Engineering a nanobody against a PIN-family toxin component

The target is a putative toxin-antitoxin system toxin component of the PIN family, from Chloroflexota, possibly a single domain of it. All structures and outcomes here are computed, not measured.

Target sequence: MRAIIDTGIFVSALIRPQGRTGAVLQALKDERFTIIYTTDILVEVIDVLGRDKFRVKYHIHPDMVAALIDLIRLRGELVIPSQKVTACRDPKDDIFLEAALEGEAEFIVSGDFDLLDMESFENIPILRVAEFLARI

Starting nanobody: QVQLVESGGGLVRTGGSLRLSCAASGSLFGPLLMKWYRQAPGLQREWIATIWPNGNTDYASSVEGRFTGSRENEETVYLYLNNLEPEDTAVYYCEVFDVRKDVDYWGQGTQVTVSS

Folding the sequences together gives this model.
Amino acid sequence: MRAIIDTGIFVSALIRPQGRTGAVLQALKDERFTIIYTTDILVEVIDVLGRDKFRVKYHIHPDMVAALIDLIRLRGELVIPSQKVTACRDPKDDIFLEAALEGEAEFIVSGDFDLLDMESFENIPILRVAEFLARI
Amino acid sequence: QVQLVESGGGLVRTGGSLRLSCAASGSLFGPLLMKWYRQAPGLQREWIATIWPNGNTDYASSVEGRFTGSRENEETVYLYLNNLEPEDTAVYYCEVFDVRKDVDYWGQGTQVTVSS
Repeated sequence: MRAIIDTGIFVSALIRPQGRTGAVLQALKDERFTIIYTTDILVEVIDVLGRDKFRVKYHIHPDMVAALIDLIRLRGELVIPSQKVTACRDPKDDIFLEAALEGEAEFIVSGDFDLLDMESFENIPILRVAEFLARI
Repeated sequence: QVQLVESGGGLVRTGGSLRLSCAASGSLFGPLLMKWYRQAPGLQREWIATIWPNGNTDYASSVEGRFTGSRENEETVYLYLNNLEPEDTAVYYCEVFDVRKDVDYWGQGTQVTVSS
């Protein structure tokens, strides 16, 4: 199964590893799905994970952050989008749709209401974490 | 073609200080996520610090409070080693992740030796 994972899911998984988002990270470790990513997605992951509010406020161990990036690169399939997408209310989120289209993703997984409100993109369903976990 | 050069190692007494530097040059896309590692004789390579593209830093518990990382610019970082002890004796390595290339680079290392 091929999926796009919104950055916020990985952030939540680091904060609460025993929660549902942590189960997505465990499923990735266990190779229950293939994550599709682009270098623009990696730039966003690095930007978000480098912010003070995650490292200081939540006491996230730095080796977990480094390990997450390595896991995405190890378990993931890098794609290079050929089409620009302008569909999201927040244009920064268009990168996930570009990756989904190029990578032939079966699912886009997000907790962000702006993405979830779209319900689908090019017949690719946009799922909550619980819905995604039920299907893999 | 990318070159990664660590420098600033040497011999110091217990309690002394050193500044290590890591400079990346060449065809770099960025942003650069830069990390410090060390490897003592007979031991596994140990992560010690991360310097994020925005200049924020994270440290291993073994060095927190004694070591300070900083970013001078996009391609150059420092590691300040303070209150050095003999157990800090190791080869210190810089790793650079060029995010838009999805490629890691490693330096050759710089030796730090702390005498009693």

Residues are numbered sequentially along each chain, without an antibody numbering scheme.

The starting design sits on a mostly helical surface. Its CDR2 places Trp52 against target Ile46, Leu49, Gly50, Arg55 and Val65, while framework Trp47 rests on target Pro62. In CDR3, Val99 covers target Leu42, Val43 and Ile46, and nearby charged residues pair with target Asp40 and Arg73. Each mutant is made from, and compared with, the working design, the best so far. Substitutions are always in the nanobody.

1. This mutant has tyrosine in place of Phe97 and threonine in place of Arg100, both in CDR3. Phe97 packs against target Arg73; Arg100 pairs with target Asp40 and leans on Val43. The mutant ranks far lower. Tyr97 keeps the packing, but Thr100 only grazes target Thr39 and Val43. The lost salt bridge is a plausible cause, though the added tyrosine hydroxyl may contribute.

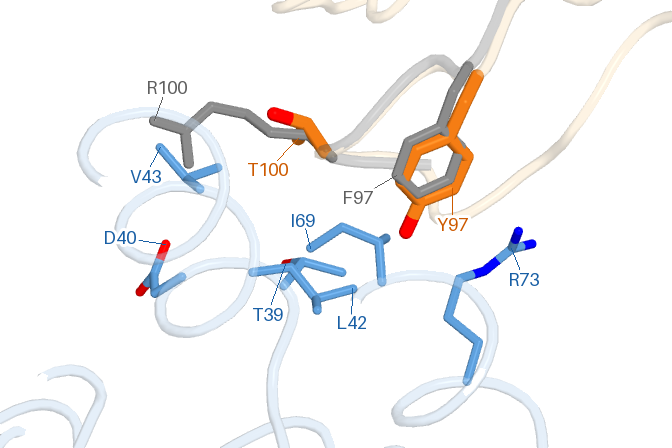
Tyrosine in place of Phe97 and threonine in place of Arg100 near target Asp40, Val43 and Arg73, with old side chains gray, new ones orange and target residues blue. In every panel, a dashed line is a polar contact in that particular model; only those that persist from model to model count as bonds in the text.

2. Lysine goes in place of CDR1's Leu33, which brushes target Ile46 and Ile69, and leucine in place of Phe97, which lies against target Arg73. The result ranks much lower, and its placement on the target is uncertain. A charge beside two isoleucines could be costly, as could losing the aromatic ring.

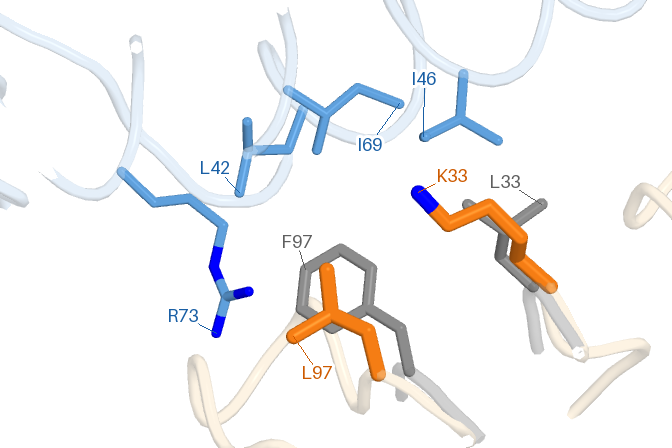
Lysine in place of Leu33 and leucine in place of Phe97, laid onto the earlier pose near target Ile46, Ile69 and Arg73.

3. Here phenylalanine stands in place of Asp58 in CDR2, and glutamine in place of Asp104 in CDR3. Asp58 forms a salt bridge with target Arg55 and touches Pro62; Asp104 pairs with target Arg73. This mutant ranks far lower. Phe58 preserves the packing, Gln104 hardly reaches the arginine, and the nanobody's Trp47 leaves target Pro62. Removing acidic partners from both arginines probably hurts.

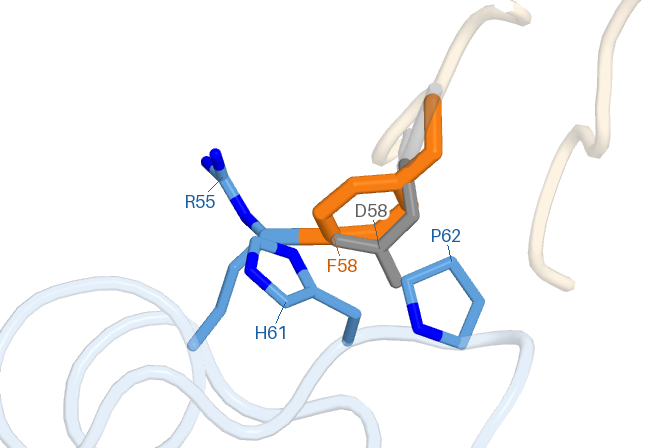
Phenylalanine in place of Asp58, beside target Arg55, His61 and Pro62.

4. Proline in place of Asp58 is combined with isoleucine in place of Phe97, altering the contacts with target Arg55 and Pro62 and with Arg73, respectively. The pair ranks much lower and yields no reliable pose. Proline may distort the strand, and branched isoleucine may fit poorly where a flat ring lay.

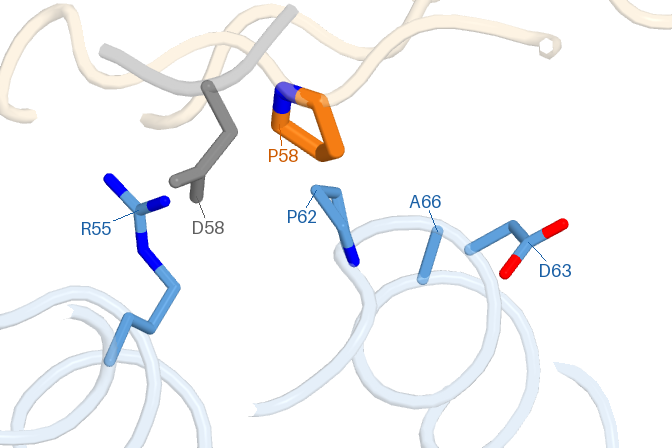
Proline in place of Asp58, with target Arg55, Pro62, Asp63 and Ala66.

5. This mutant carries arginine in place of Asp58, the partner of target Arg55, and methionine in place of CDR3's Val103, which skims target Arg73. It ranks far below the working design. Met103 remains peripheral, while Arg58 still packs on target Arg55 and Pro62 but brings like charges together. Repulsion is a likely contributor.

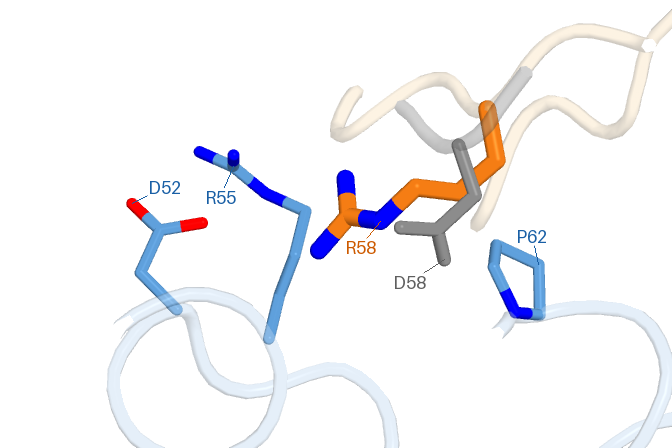
Arginine in place of Asp58, near target Asp52, Arg55 and Pro62.

6. Lysine is put in place of Gly30, a CDR1 residue without lasting target contact, and glutamine in place of Val103, at the fringe of target Arg73. The ranking is essentially unchanged, and neither is kept. Both new residues stay marginal, which may explain the tolerance. Elsewhere, the nanobody's Lys35 pairs with target Asp70, its Trp47 meets target Ala66 and its Phe97 meets target Leu42, without evident benefit.

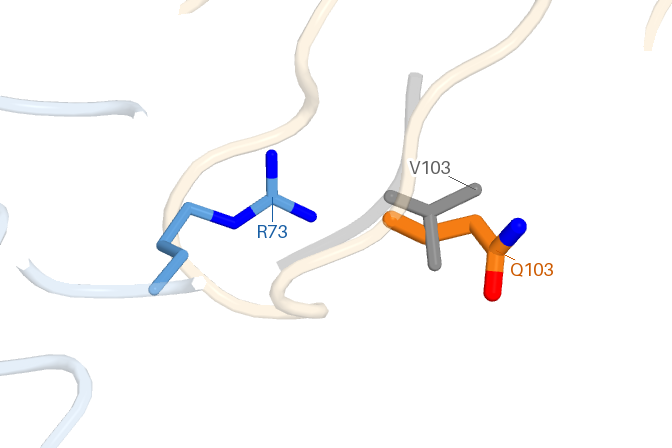
Glutamine in place of Val103, beside target Arg73.

7. CDR1 receives leucine in place of Pro31, which rests on target Val43, and glutamate in place of Lys35, which grazes target Ala66. The mutant ranks far lower, with no dependable binding arrangement predicted. Glutamate may be repelled by nearby target Asp70, and losing proline may loosen the loop.

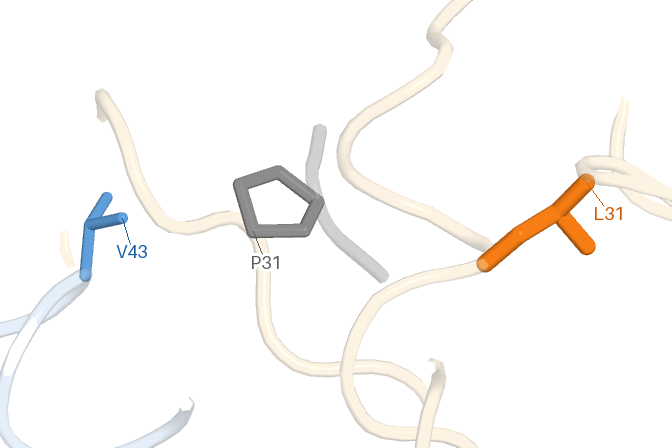
Leucine in place of Pro31, laid onto the earlier pose beside target Val43.

8. The substitutions are tyrosine in place of Asn56 in CDR2 and methionine in place of Val99. Asn56 hydrogen-bonds to target Asp52 and the Gly50 backbone; Val99 covers target Leu42, Val43 and Ile46. Together they rank much lower and leave the pose unresolved. Either longer side chain might overfill a close-fitting site.

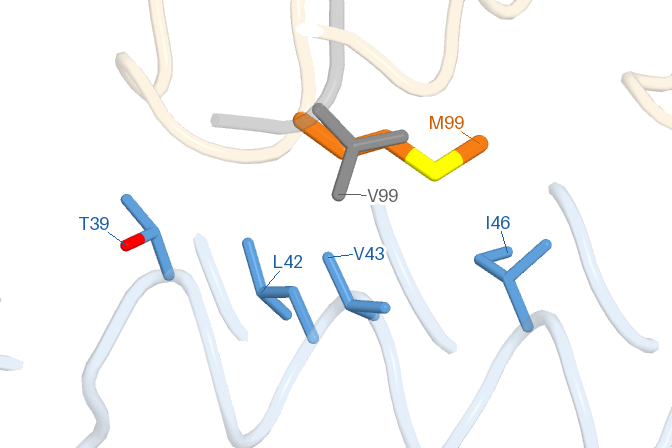
Methionine in place of Val99, among target Thr39, Leu42, Val43 and Ile46.

9. Serine takes the place of Phe29, a CDR1 residue with no steady hold on the target, and arginine the place of Lys35, which just reaches target Ala66. This mutant ranks higher and becomes the working design. Ser29 stays clear of the target, but Arg35 pairs with target Asp70 and hydrogen-bonds to the Ala66 backbone. The nanobody's Trp47, Trp52 and Phe97 gain packing on target Ala66, Ile69 and Leu42, respectively. Arginine's longer reach plausibly helps, although an indirect effect of serine remains possible.

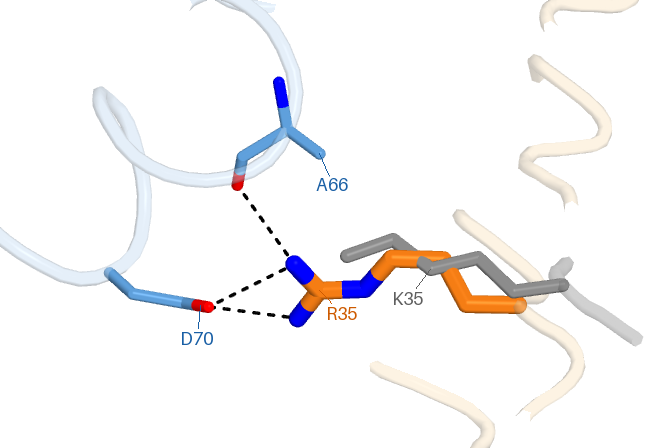
Arginine in place of Lys35, with target Ala66 and Asp70.

10. Lysine in place of Arg35 accompanies threonine in place of Asn56. Arg35 holds target Ala66 and Asp70; Asn56 bonds to target Gly50 and Asp52 and touches Arg55. The combination ranks far lower. Lys35 makes no lasting contact, Thr56 retains only the packing, and the nanobody's Trp47 leaves target Pro62, Asp63 and Ala66. Small gains elsewhere apparently cannot offset the lost polar anchors.

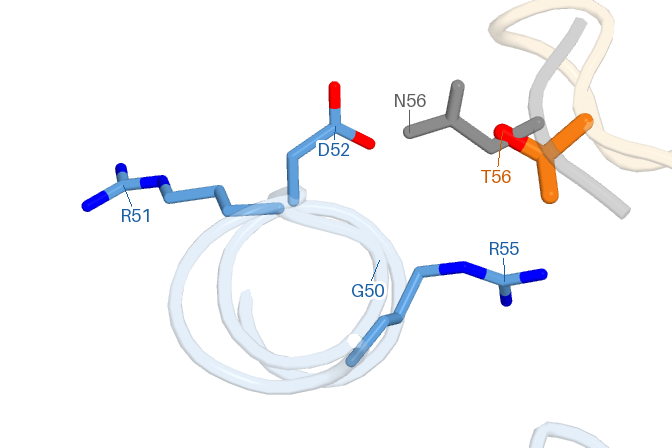
Threonine in place of Asn56, near target Gly50, Arg51, Asp52 and Arg55.

11. This mutant has phenylalanine in place of Asn56, the hydrogen-bonding partner of target Gly50 and Asp52, and alanine in place of Val103, at the edge of target Arg73. It ranks lower. Ala103 remains marginal, while Phe56 lies on target Arg55 without hydrogen bonds, and some packing by the nanobody's Asp58 and Asp102 disappears. Like the other substitutions at 56, this suggests that asparagine's amide matters.

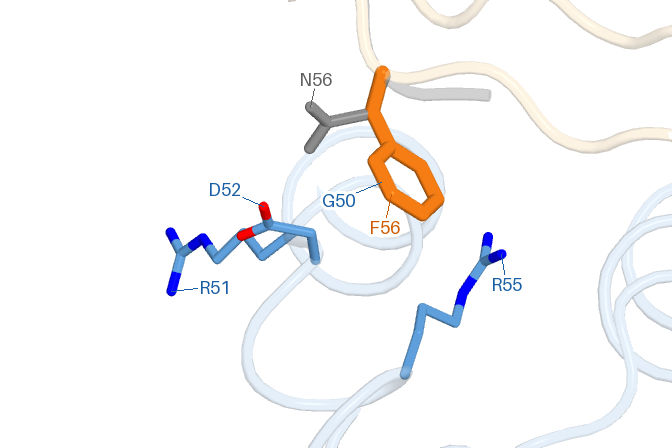
Phenylalanine in place of Asn56, near target Gly50, Arg51, Asp52 and Arg55.

12. CDR3 takes methionine in place of Phe97, now touching target Leu42, Ile69 and Arg73, and serine in place of Asp102, which bonds to target Tyr37 and Arg73 and packs on Leu78. The mutant ranks about level and is set aside. Met97 packs only on target Arg73, to which Ser102 hydrogen-bonds through both backbone and side chain. The salt bridge from position 102 therefore seems dispensable.

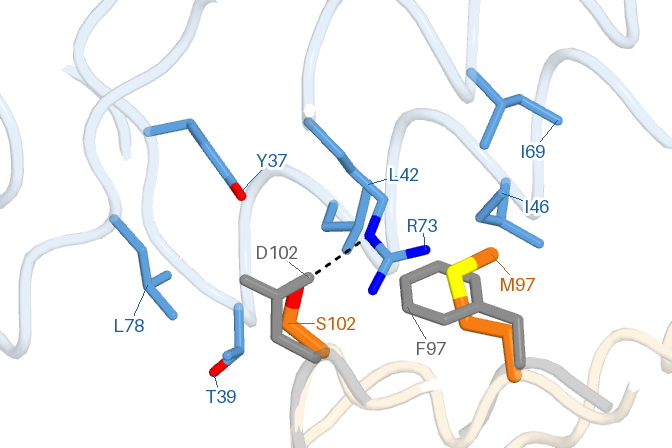
Methionine in place of Phe97 and serine in place of Asp102, around target Tyr37, Leu42, Ile69, Arg73 and Leu78.

13. Lysine in place of Arg35 is paired with tryptophan in place of Arg100; these arginines form salt bridges with target Asp70 and Asp40, respectively. The mutant ranks much lower, and its position on the target is unsettled. Tryptophan is bulky and cannot balance the charge of Asp40, a possible explanation, though lysine may share responsibility.

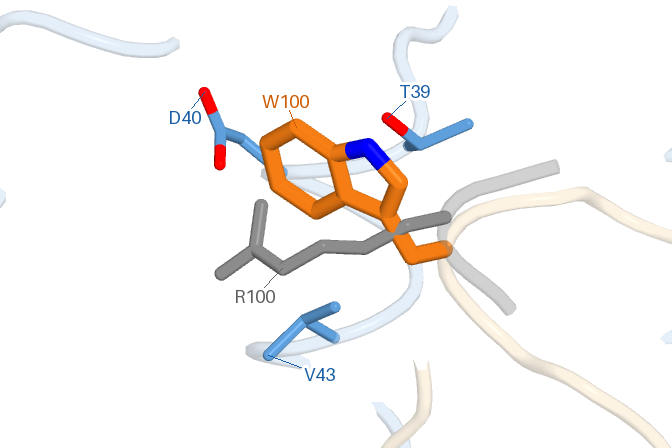
Tryptophan in place of Arg100, by target Thr39, Asp40 and Val43.

14. Tyrosine goes in place of Trp52, which spans target Ile46, Leu49, Gly50, Val65 and Ile69, and asparagine in place of Asp102, which engages target Tyr37, Arg73 and Leu78. Ranking higher, this mutant becomes the working design. Tyr52 touches only target Leu49 and Gly50; Asn102 hydrogen-bonds to target Arg73 and still packs on Leu78. The nanobody's Leu33 settles on target Ile46 and its Thr57 backbone bonds to target Arg55, while its Asp58 stops packing there. A smaller ring may let neighbors seat better, but neither substitution is tested alone.

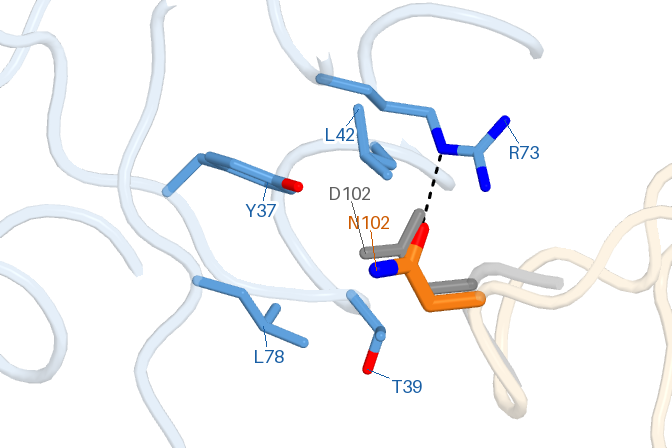
Asparagine in place of Asp102, near target Tyr37, Arg73 and Leu78.

15. Here isoleucine stands in place of Arg35, which bonds to target Ala66 and Asp70 but lies near the like-charged Arg73, and serine in place of CDR2's Thr50, which brushes target Ala66. The mutant ranks far lower. Neither new residue keeps contact, and the nanobody's Leu33 and Trp47 lose packing. Leaving target Asp70 without its positive partner is a likely cost.

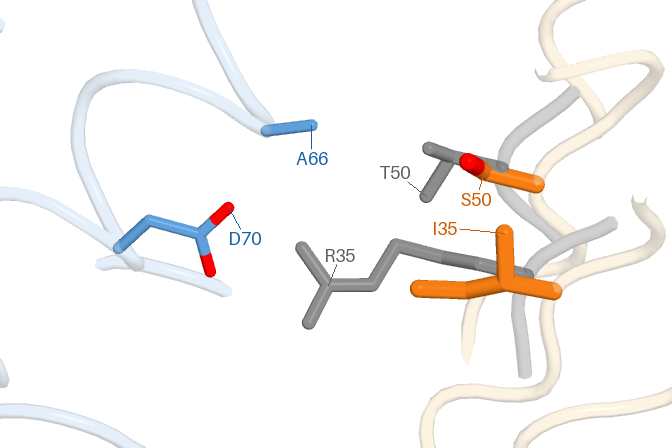
Isoleucine in place of Arg35 and serine in place of Thr50, with target Ala66 and Asp70.

16. This mutant has lysine in place of Arg35, situated among target Ala66, Asp70 and Arg73, and leucine in place of Tyr52, which rests on target Leu49 and Gly50. It ranks higher and is adopted. Lys35 keeps the salt bridge without crowding target Arg73, and Leu52 packs on target Gly50 and Pro62. The nanobody's Thr50 now reaches target Pro62 and Asp63, its Leu33 shifts to target Ala66, and its Trp47 loses some packing. Since lysine also appears in mutants that rank far lower, its value probably depends on its neighbors, perhaps including the smaller leucine.

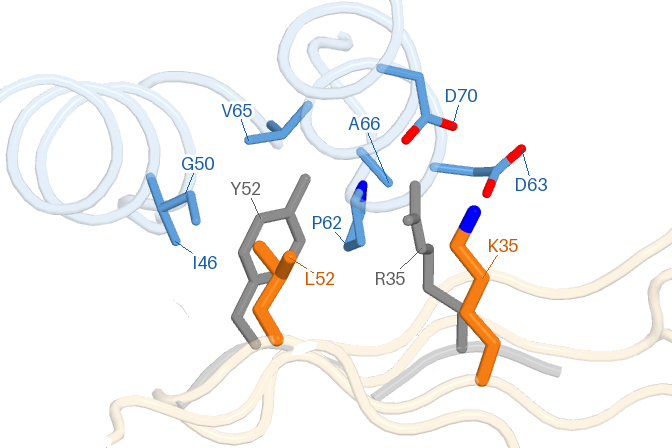
Lysine in place of Arg35 and leucine in place of Tyr52, around target Gly50, Pro62, Asp63, Ala66 and Asp70.

Mutant 16 is the best design overall, ranking far higher than the start, with a confidently predicted interface. It carries serine in place of Phe29, leucine in place of Trp52 and asparagine in place of Asp102; position 35 has returned to lysine.

Final nanobody: QVQLVESGGGLVRTGGSLRLSCAASGSLSGPLLMKWYRQAPGLQREWIATILPNGNTDYASSVEGRFTGSRENEETVYLYLNNLEPEDTAVYYCEVFDVRKNVDYWGQGTQVTVSS

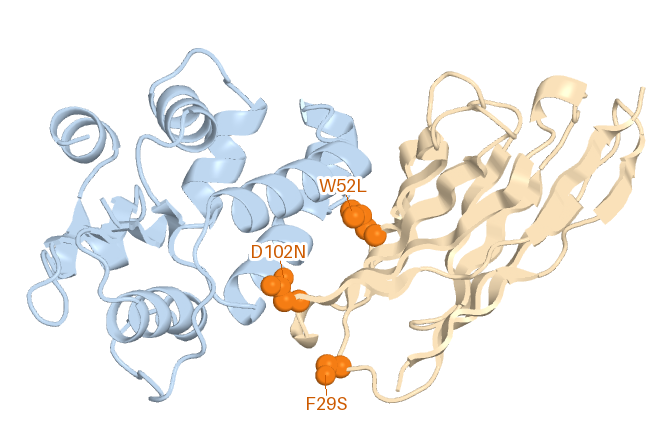
The final complex, with the target pale blue, the nanobody pale orange and side chains that differ from the start as orange spheres.

The predictions favor a compact hydrophobic center surrounded by matched polar groups, though paired substitutions leave individual contributions uncertain. The nanobody's Pro31, Pro53 and Val99 cover the patch formed by target Leu42, Val43 and Ile46, and the best design has modestly sized leucine at 52, against target Gly50 and Pro62. Target Asp70 favors lysine or arginine at nanobody position 35, and target Asp40 favors arginine at 100. Target Gly50 and Asp52 suit the amide of nanobody Asn56, while target Pro62 and Asp63 are engaged by nanobody Thr50 and Asp58, with Trp47 also bonding to the aspartate. Target Arg73 is well served by phenylalanine or perhaps methionine at nanobody position 97, aspartate at 104 and a small hydrogen-bonding residue at 102, which need not be charged.

The predictions disfavor removing the positive charge at 35 or 100, giving up Asn56, or replacing Asp58, particularly with a positive residue facing target Arg55. They also show that more contacts, or a larger side chain, need not make a better design.